The starting design is an 86-residue minibinder against a DUF6301 family protein from Nocardia, or possibly one domain of it. Its third helix lies across the target's strands, and the loop after that helix reaches a target helix and the acidic C-terminal tail.

Target sequence: MRIEIDKVADKVGVAARFDWTWTDADLEPFCAAAGWQIAEHHALGTRPTTDLKLARPEAHWLGKGGLGKHIVVFLIDRPLAIDGETVRDLHDRFADTSAAIEAMLGRPTHRKAGSDGEVRWDLPKFVIRLRLRKDSIGLELVNPAHQAWLDAPDEEDL

Starting design: SREEEIAEAGKLLKKLSEPNVEILQEIVEIMKKYPLSSLEIEAYFYALLEDRGVPKNYNLKKFFSFILAYSFSPEEIKEALEERVS

This is the structural model for those sequences.
């Protein structure tokens, strides 16, 4: 599998220069700056079409009530099968992408190794997360307030 | 067997609060129309959880890890929700 690292780096740059307010007003200007088309609205958010050469070139703006929480950008199509070669390839592409972002932003704020790996940069107006899952690699642009809520300890379950 | 996996998912769901279950039911309806990746399911769930003021808990993490590891369909998640109340 292949990631278009030059396009990922471009989107990181667009995000770093964007004047985030994390309101619904951000969606159209950010998509315009990123070269994305707003294609679909649904009950849980908005699904722009990205400029990546994928079968499903999708991103998701997640937010409700006028407050944006994060944007998820898919960097690969879902693999047809999850075998050892696919898992290794996902890890290699994750590492390549992480290195390219680190070259732009410097040392990450946080790293998590493993099958659900993450590399994260905390910037003043937004958080960038590169996330590895069994069937995907995603770039996430996160509202710092939402990230702070995510970082808070879980409540004890009864 | 798949029946045993669905029953185990139901046990995990039994530990979730009713607002957690309601959010999951909404996402299951979206999954029927729009196939979602594991990243999307997780992201939508936590966004809704925060938006509605519903507390996080560690059983959510266990449940999501389980259904994604076993590639549950929306229909199987719905079946596990029914097992929760059996």

The structures and effects described here come from computational prediction, with no binding measured.

At the start of the third helix, binder L39, E40 and E42 meet a target patch that includes H60, F74, R131 and R133. Further along, binder Y46, L49 and E50 gather around target W149. All mutations are in the binder, and each variant is compared with the parent sequence, the best design up to that point.

With L39V, predicted binding is much stronger. The leucine packs on target F74, R131 and R133. Valine gives up F74 but adds target S136, I137 and G138, and its backbone hydrogen bonds to R131 and S136. The shorter side chain probably lets the start of the helix settle closer to the strands. V39 enters the parent sequence.

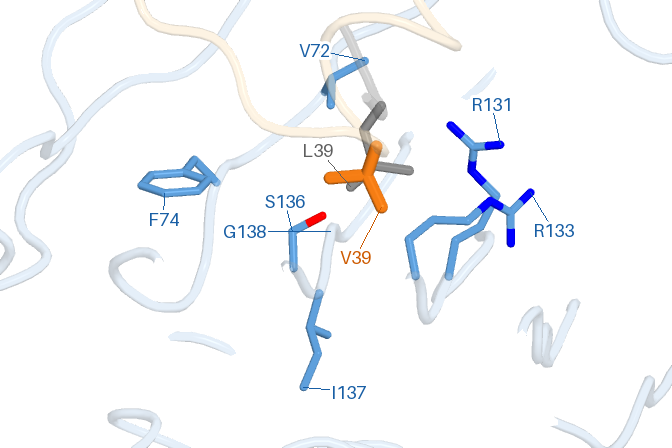
L39V beside target F74, R131, R133 and S136, with the old side chain in gray, the new one in orange and target residues in blue. Each close-up shows one of several predicted models, with close polar atoms joined by dashes; the text counts only contacts that most of the models share.

S37D, in the loop just before that helix, makes a much poorer predicted binder. The serine rests on target F74, whereas the aspartate lies against target R78. Next door, binder S38 loses its packing on target R133 and its hydrogen bonds to D135. This disturbance of the neighbor may matter more than the new charge itself.

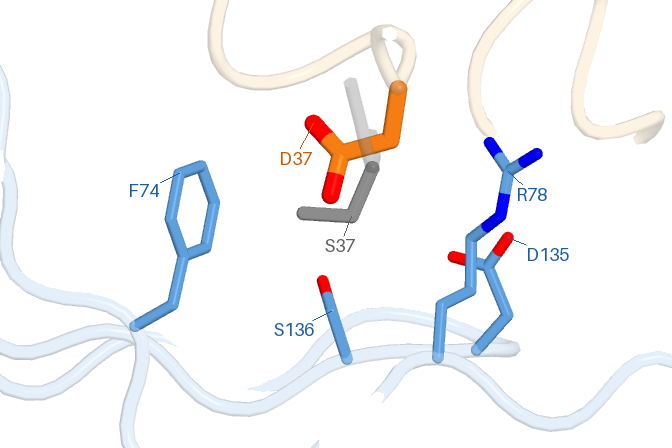
S37D with target F74, R78, D135 and S136.

L48N/D51A/N57S is predicted to diminish binding sharply. Polar N48 only grazes target L44, where the leucine made a hydrophobic contact, and A51 cannot keep the salt bridge to target K64. Although S57 gains a hydrogen bond to target D157, binder V39 loses its backbone bonds to the target. The cost cannot be assigned to any one mutation.

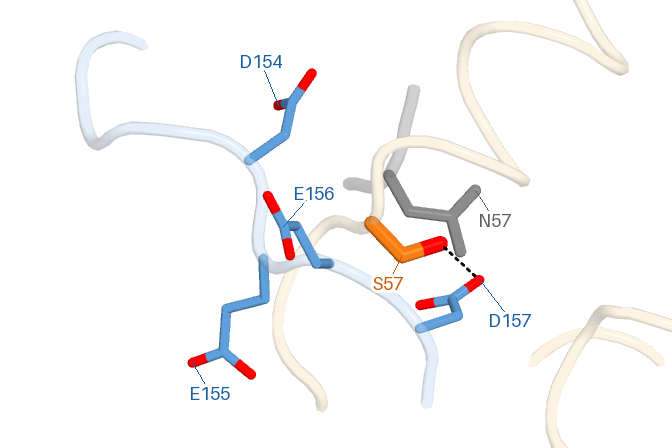
N57S with target D154, E155, E156 and D157.

Y46F/A47V/D51N is a better predicted binder. F46 packs on target W149 and L150 as the tyrosine did, so the hydroxyl seems dispensable. V47 extends the alanine's contact with target L62 to K69 and H70. N51 trades the salt bridge with target K64 for hydrogen bonds to K64, K69 and the backbone of G63. Fuller packing and an amide that both donates and accepts hydrogen bonds plausibly contribute, and all three mutations are kept.

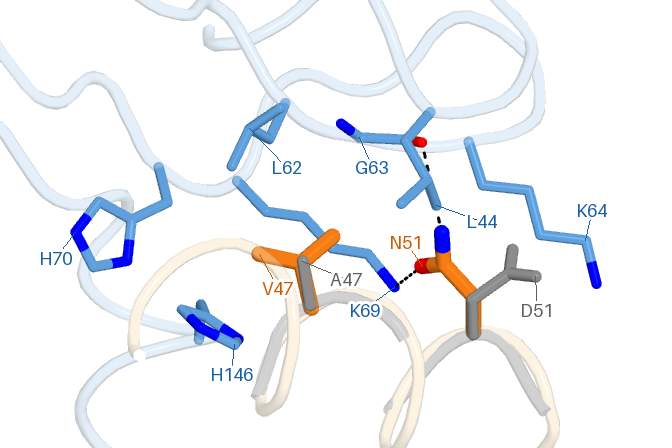
A47V and D51N among target L62, G63, K64, K69 and H70.

For N20E/N57T/Y58P, predicted binding is stronger. E20 has no lasting target contact, but T57 adds packing on target E156 and a hydrogen bond to D157. Proline has no backbone NH, and P58 packs on target D154 and D157 in place of the tyrosine's backbone bond to E155. Binder S17 also picks up target L158. A closer fit to the tail may explain the gain, and the three join the parent sequence together.

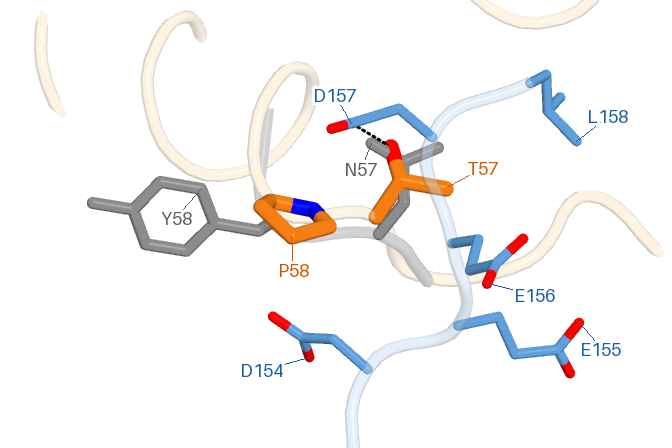
N57T and Y58P along target residues D154 to L158.

E20A/Y44F/P58N gives much weaker predicted binding. Position 20 remains out of contact. F44 still packs on target L44, H60 and L62, but without a hydroxyl it loses the hydrogen bonds to target H42 and H60. N58 only brushes the tail that the proline packed against. Either loss could be responsible.

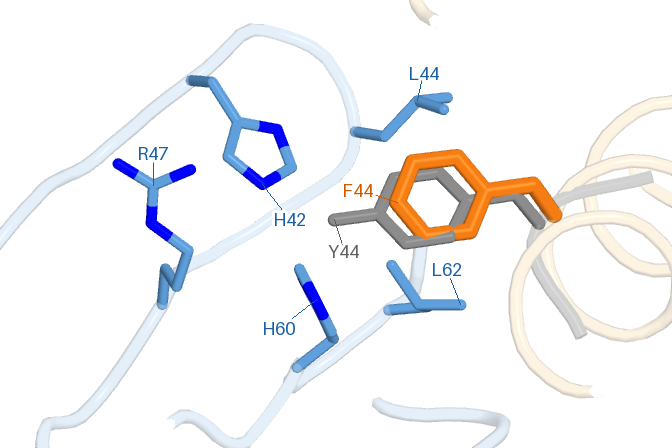
Y44F with target H42, L44, H60 and L62.

P35L/E50Y/A69G is predicted to diminish binding. Y50 covers the same target residues as the glutamate but forfeits the salt bridge to K69 and the hydrogen bond to H146, and binder V47 loses packing nearby. L35 drops the backbone bond to target R56, while G69 retains the one to target K134. The lost polar pairing at position 50 is a plausible cause, though it is not tested alone.

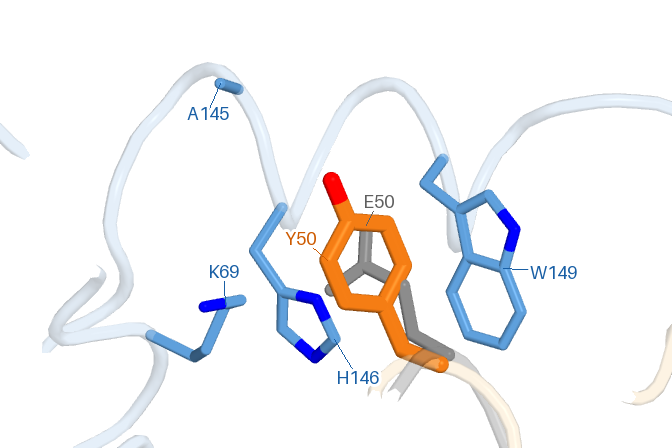
E50Y with target K69, H146 and W149.

The single mutation L49A yields a poorer predicted binder. Alanine still touches target W149, but a methyl group offers the indole ring less hydrophobic surface than leucine does. Binder S17 and T57 also lose packing on the target's tail, suggesting that L49 helps support this end of the interface.

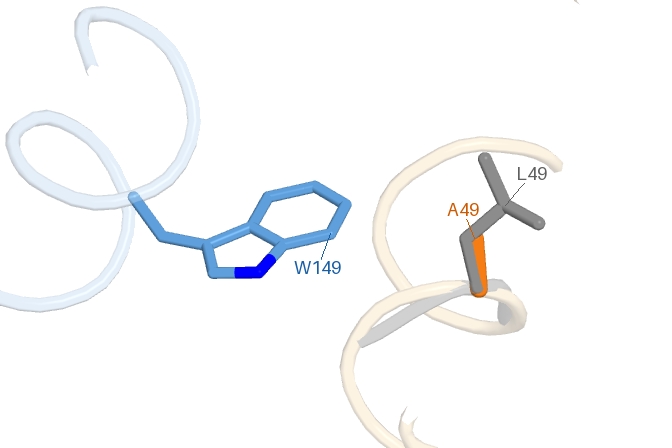
L49A next to target W149.

With Y34Q/S37D/N51A, predicted binding is far weaker. Q34 packs on target H42 and R47 but lacks the tyrosine's hydrogen bond and packing with target E40. A51 keeps only its packing on target K64, shedding the asparagine's hydrogen bonds. D37 forms a salt bridge to target R78, yet binder S38 again loses contacts with target R133 and D135. A new ion pair apparently cannot offset these combined losses.

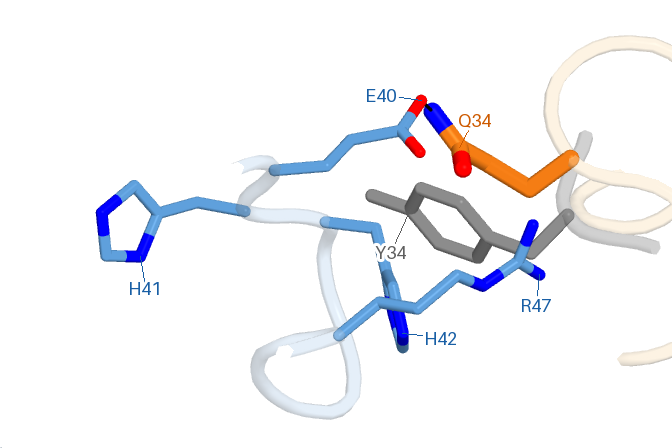
Y34Q with target E40, H42 and R47, the old binder superimposed on the new pose.

P35G/S37D/A69D leaves predicted binding about the same. G35 loses the backbone bond to target R56, and D69 keeps the one to target K134. This time D37 packs on target F74 and S136, and binder S38 holds its contacts. The effect of aspartate at 37 thus seems to depend on its surroundings, perhaps because glycine lets the loop adjust. The parent sequence is unchanged.

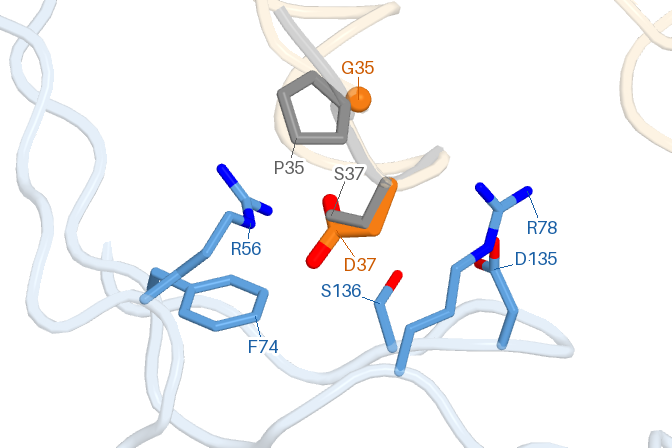
S37D and P35G with target R56, F74, R78 and S136.

F46H makes no real difference to predicted binding. Histidine packs on target W149 and L150 just as phenylalanine does, suggesting that a flat ring serves here even when it is polar. F46 stays.

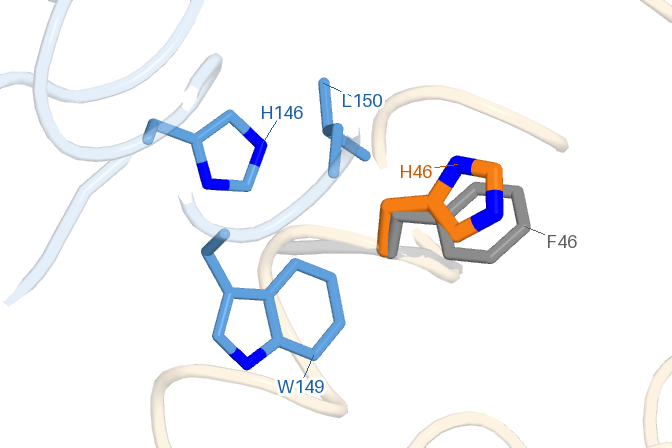
F46H with target H146, W149 and L150.

E40L/L49I/T57L is a much poorer predicted binder. L40 packs on target H60, V72 and F74, but cannot make the glutamate's salt bridge to R56 or its hydrogen bond to H60. Those interactions may outweigh the glutamate's closeness to like-charged target E58. I49 still meets target W149, while L57 loses hold of the tail and binder Y34 parts from target E40, so the damage has several possible sources.

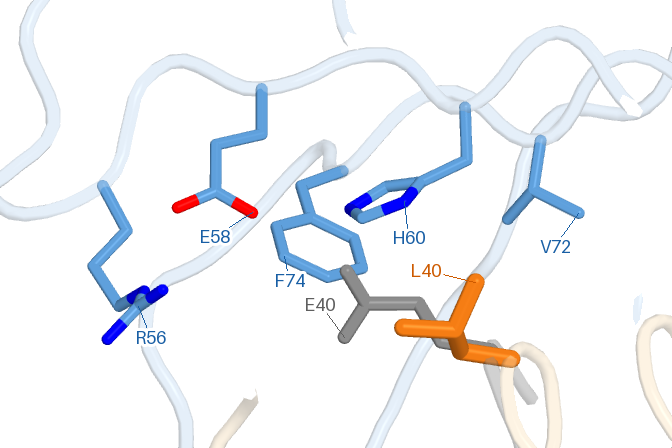
E40L with target R56, E58, H60, V72 and F74.

V39W/L48V/N59Y weakens predicted binding. W39 spreads over more of the target and hydrogen bonds to E140, but it loses the valine's backbone bonds to R131 and S136. As with leucine, bulk may hold the helix off the strands. The shorter V48 scarcely reaches target L44, and Y59 gives up the asparagine's hydrogen bonds to target D157, so either could also contribute.

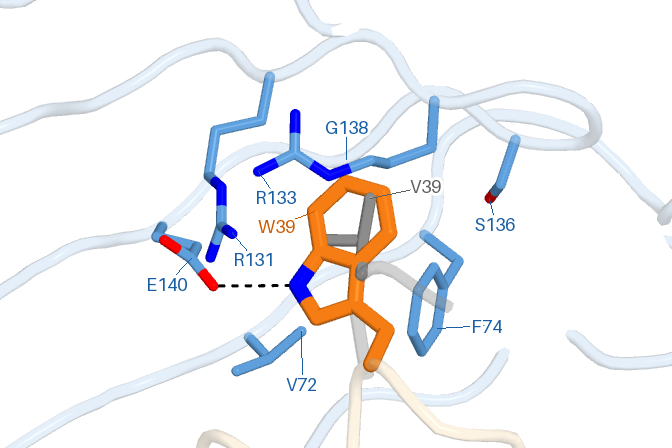
V39W with target F74, R131, R133, S136 and E140.

E42K is predicted to diminish binding greatly. The glutamate forms salt bridges with target R131 and R133, whereas the lysine finds no stable partner, and binder S37 and S38 lose packing too. With only this residue changed, the likely explanation is that a positive charge is repelled where a negative one was held.

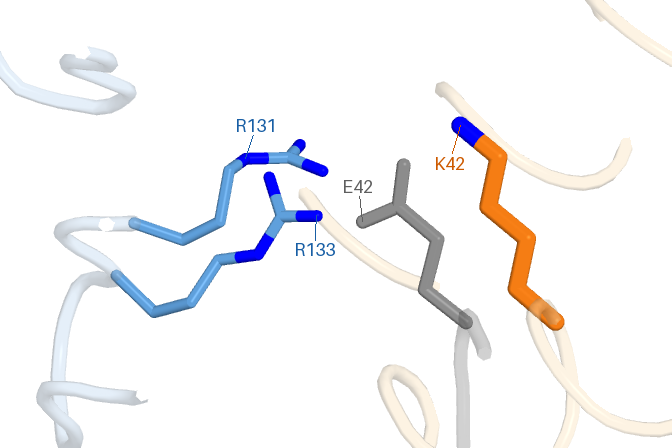
E42K with target R131 and R133.

After P35V, predicted binding is essentially unchanged. Valine preserves the backbone hydrogen bond to target R56, an interaction that evidently does not require the proline ring. The parent sequence retains P35.

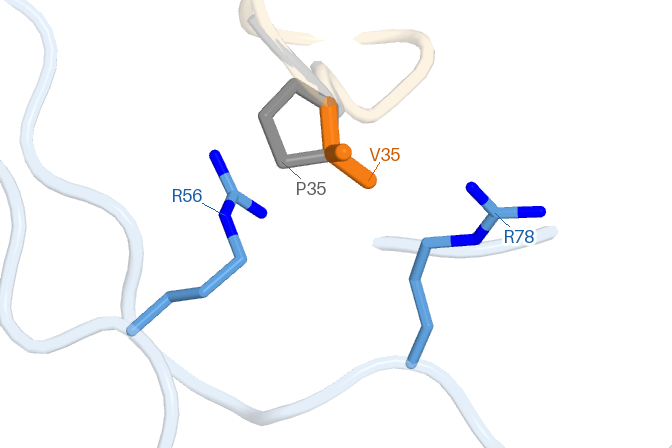
P35V with target R56 and R78.

F46L/L49I/P55L comes out as a poorer predicted binder. Each new residue keeps its predecessor's partners: target W149 and L150 for L46, W149 for I49, and E155 for L55. Binder V47 and K56 lose packing on target H146 and L150, respectively. A subtly worse fit against this target helix is possible, but the contacts do not show which mutation is responsible.

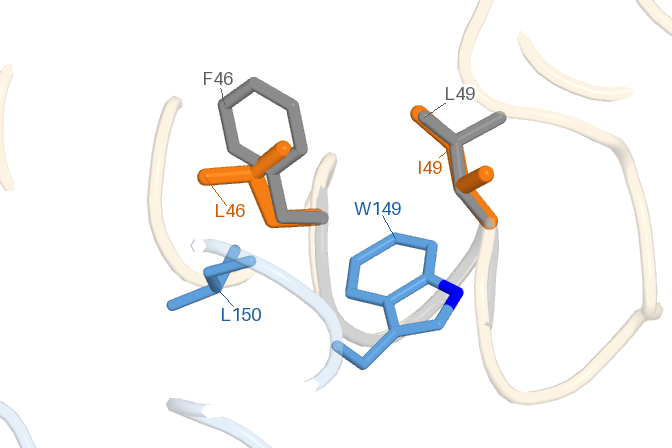
F46L and L49I with target W149 and L150.

For I30G/V54Q/L60F, predicted binding is much weaker. None of these binder positions has more than a glancing target contact before or after, so their direct contacts do not explain the result. Glycine in a helix and altered hydrophobic side chains may upset the binder's own packing, which would fit binder Y34 losing its hold on target E40.

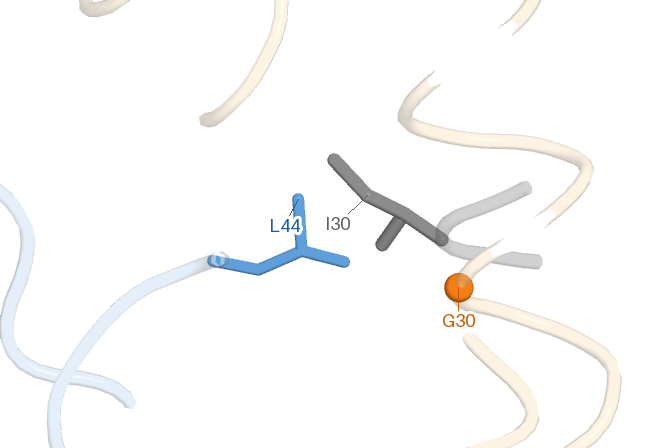
I30G near target L44.

The best design overall carries N20E/L39V/Y46F/A47V/D51N/N57T/Y58P. It is a much better predicted binder than the starting design, and its interface is modelled with confidence.

Final design: SREEEIAEAGKLLKKLSEPEVEILQEIVEIMKKYPLSSVEIEAYFFVLLENRGVPKTPNLKKFFSFILAYSFSPEEIKEALEERVS

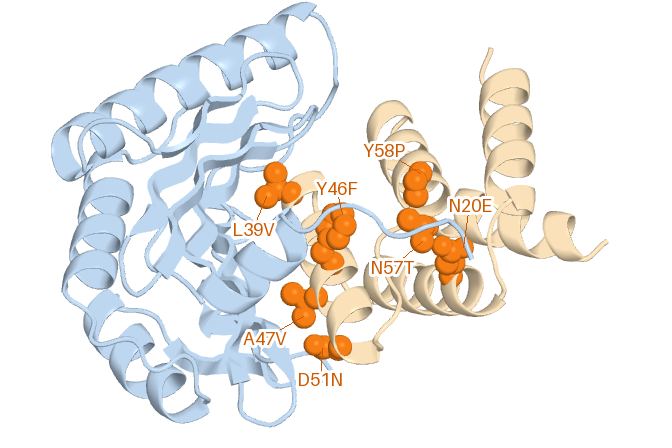
The final complex, with the target in pale blue, the binder in pale orange and side chains that differ from the start as orange spheres.

Against this target, the predictions favor a helix seated close to the strands, with a compact valine at binder position 39 and an acidic residue at 42 facing target R131 and R133. They also favor leucine over alanine at binder 49, against target W149. These preferences rest on single mutations. Beside the same tryptophan, phenylalanine and histidine serve about equally at binder 46.

Evidence from combined mutations is less direct. It favors keeping the hydrogen-bonding side chains of binder Y34, E40, Y44, E50 and N51, with hydrophobic V47 and L48 against target L62 and L44, respectively. Binder T57, P58 and N59 suit the target's acidic tail, while binder position 35 tolerates some variation.

The predictions argue against a positive charge at binder 42, bulk at 39, and loop changes that pull binder S38 away from target R133 and D135. Variants that trade polar pairings for hydrophobic contact also fare poorly, and binder residues that hardly reach the target should not be assumed free to change.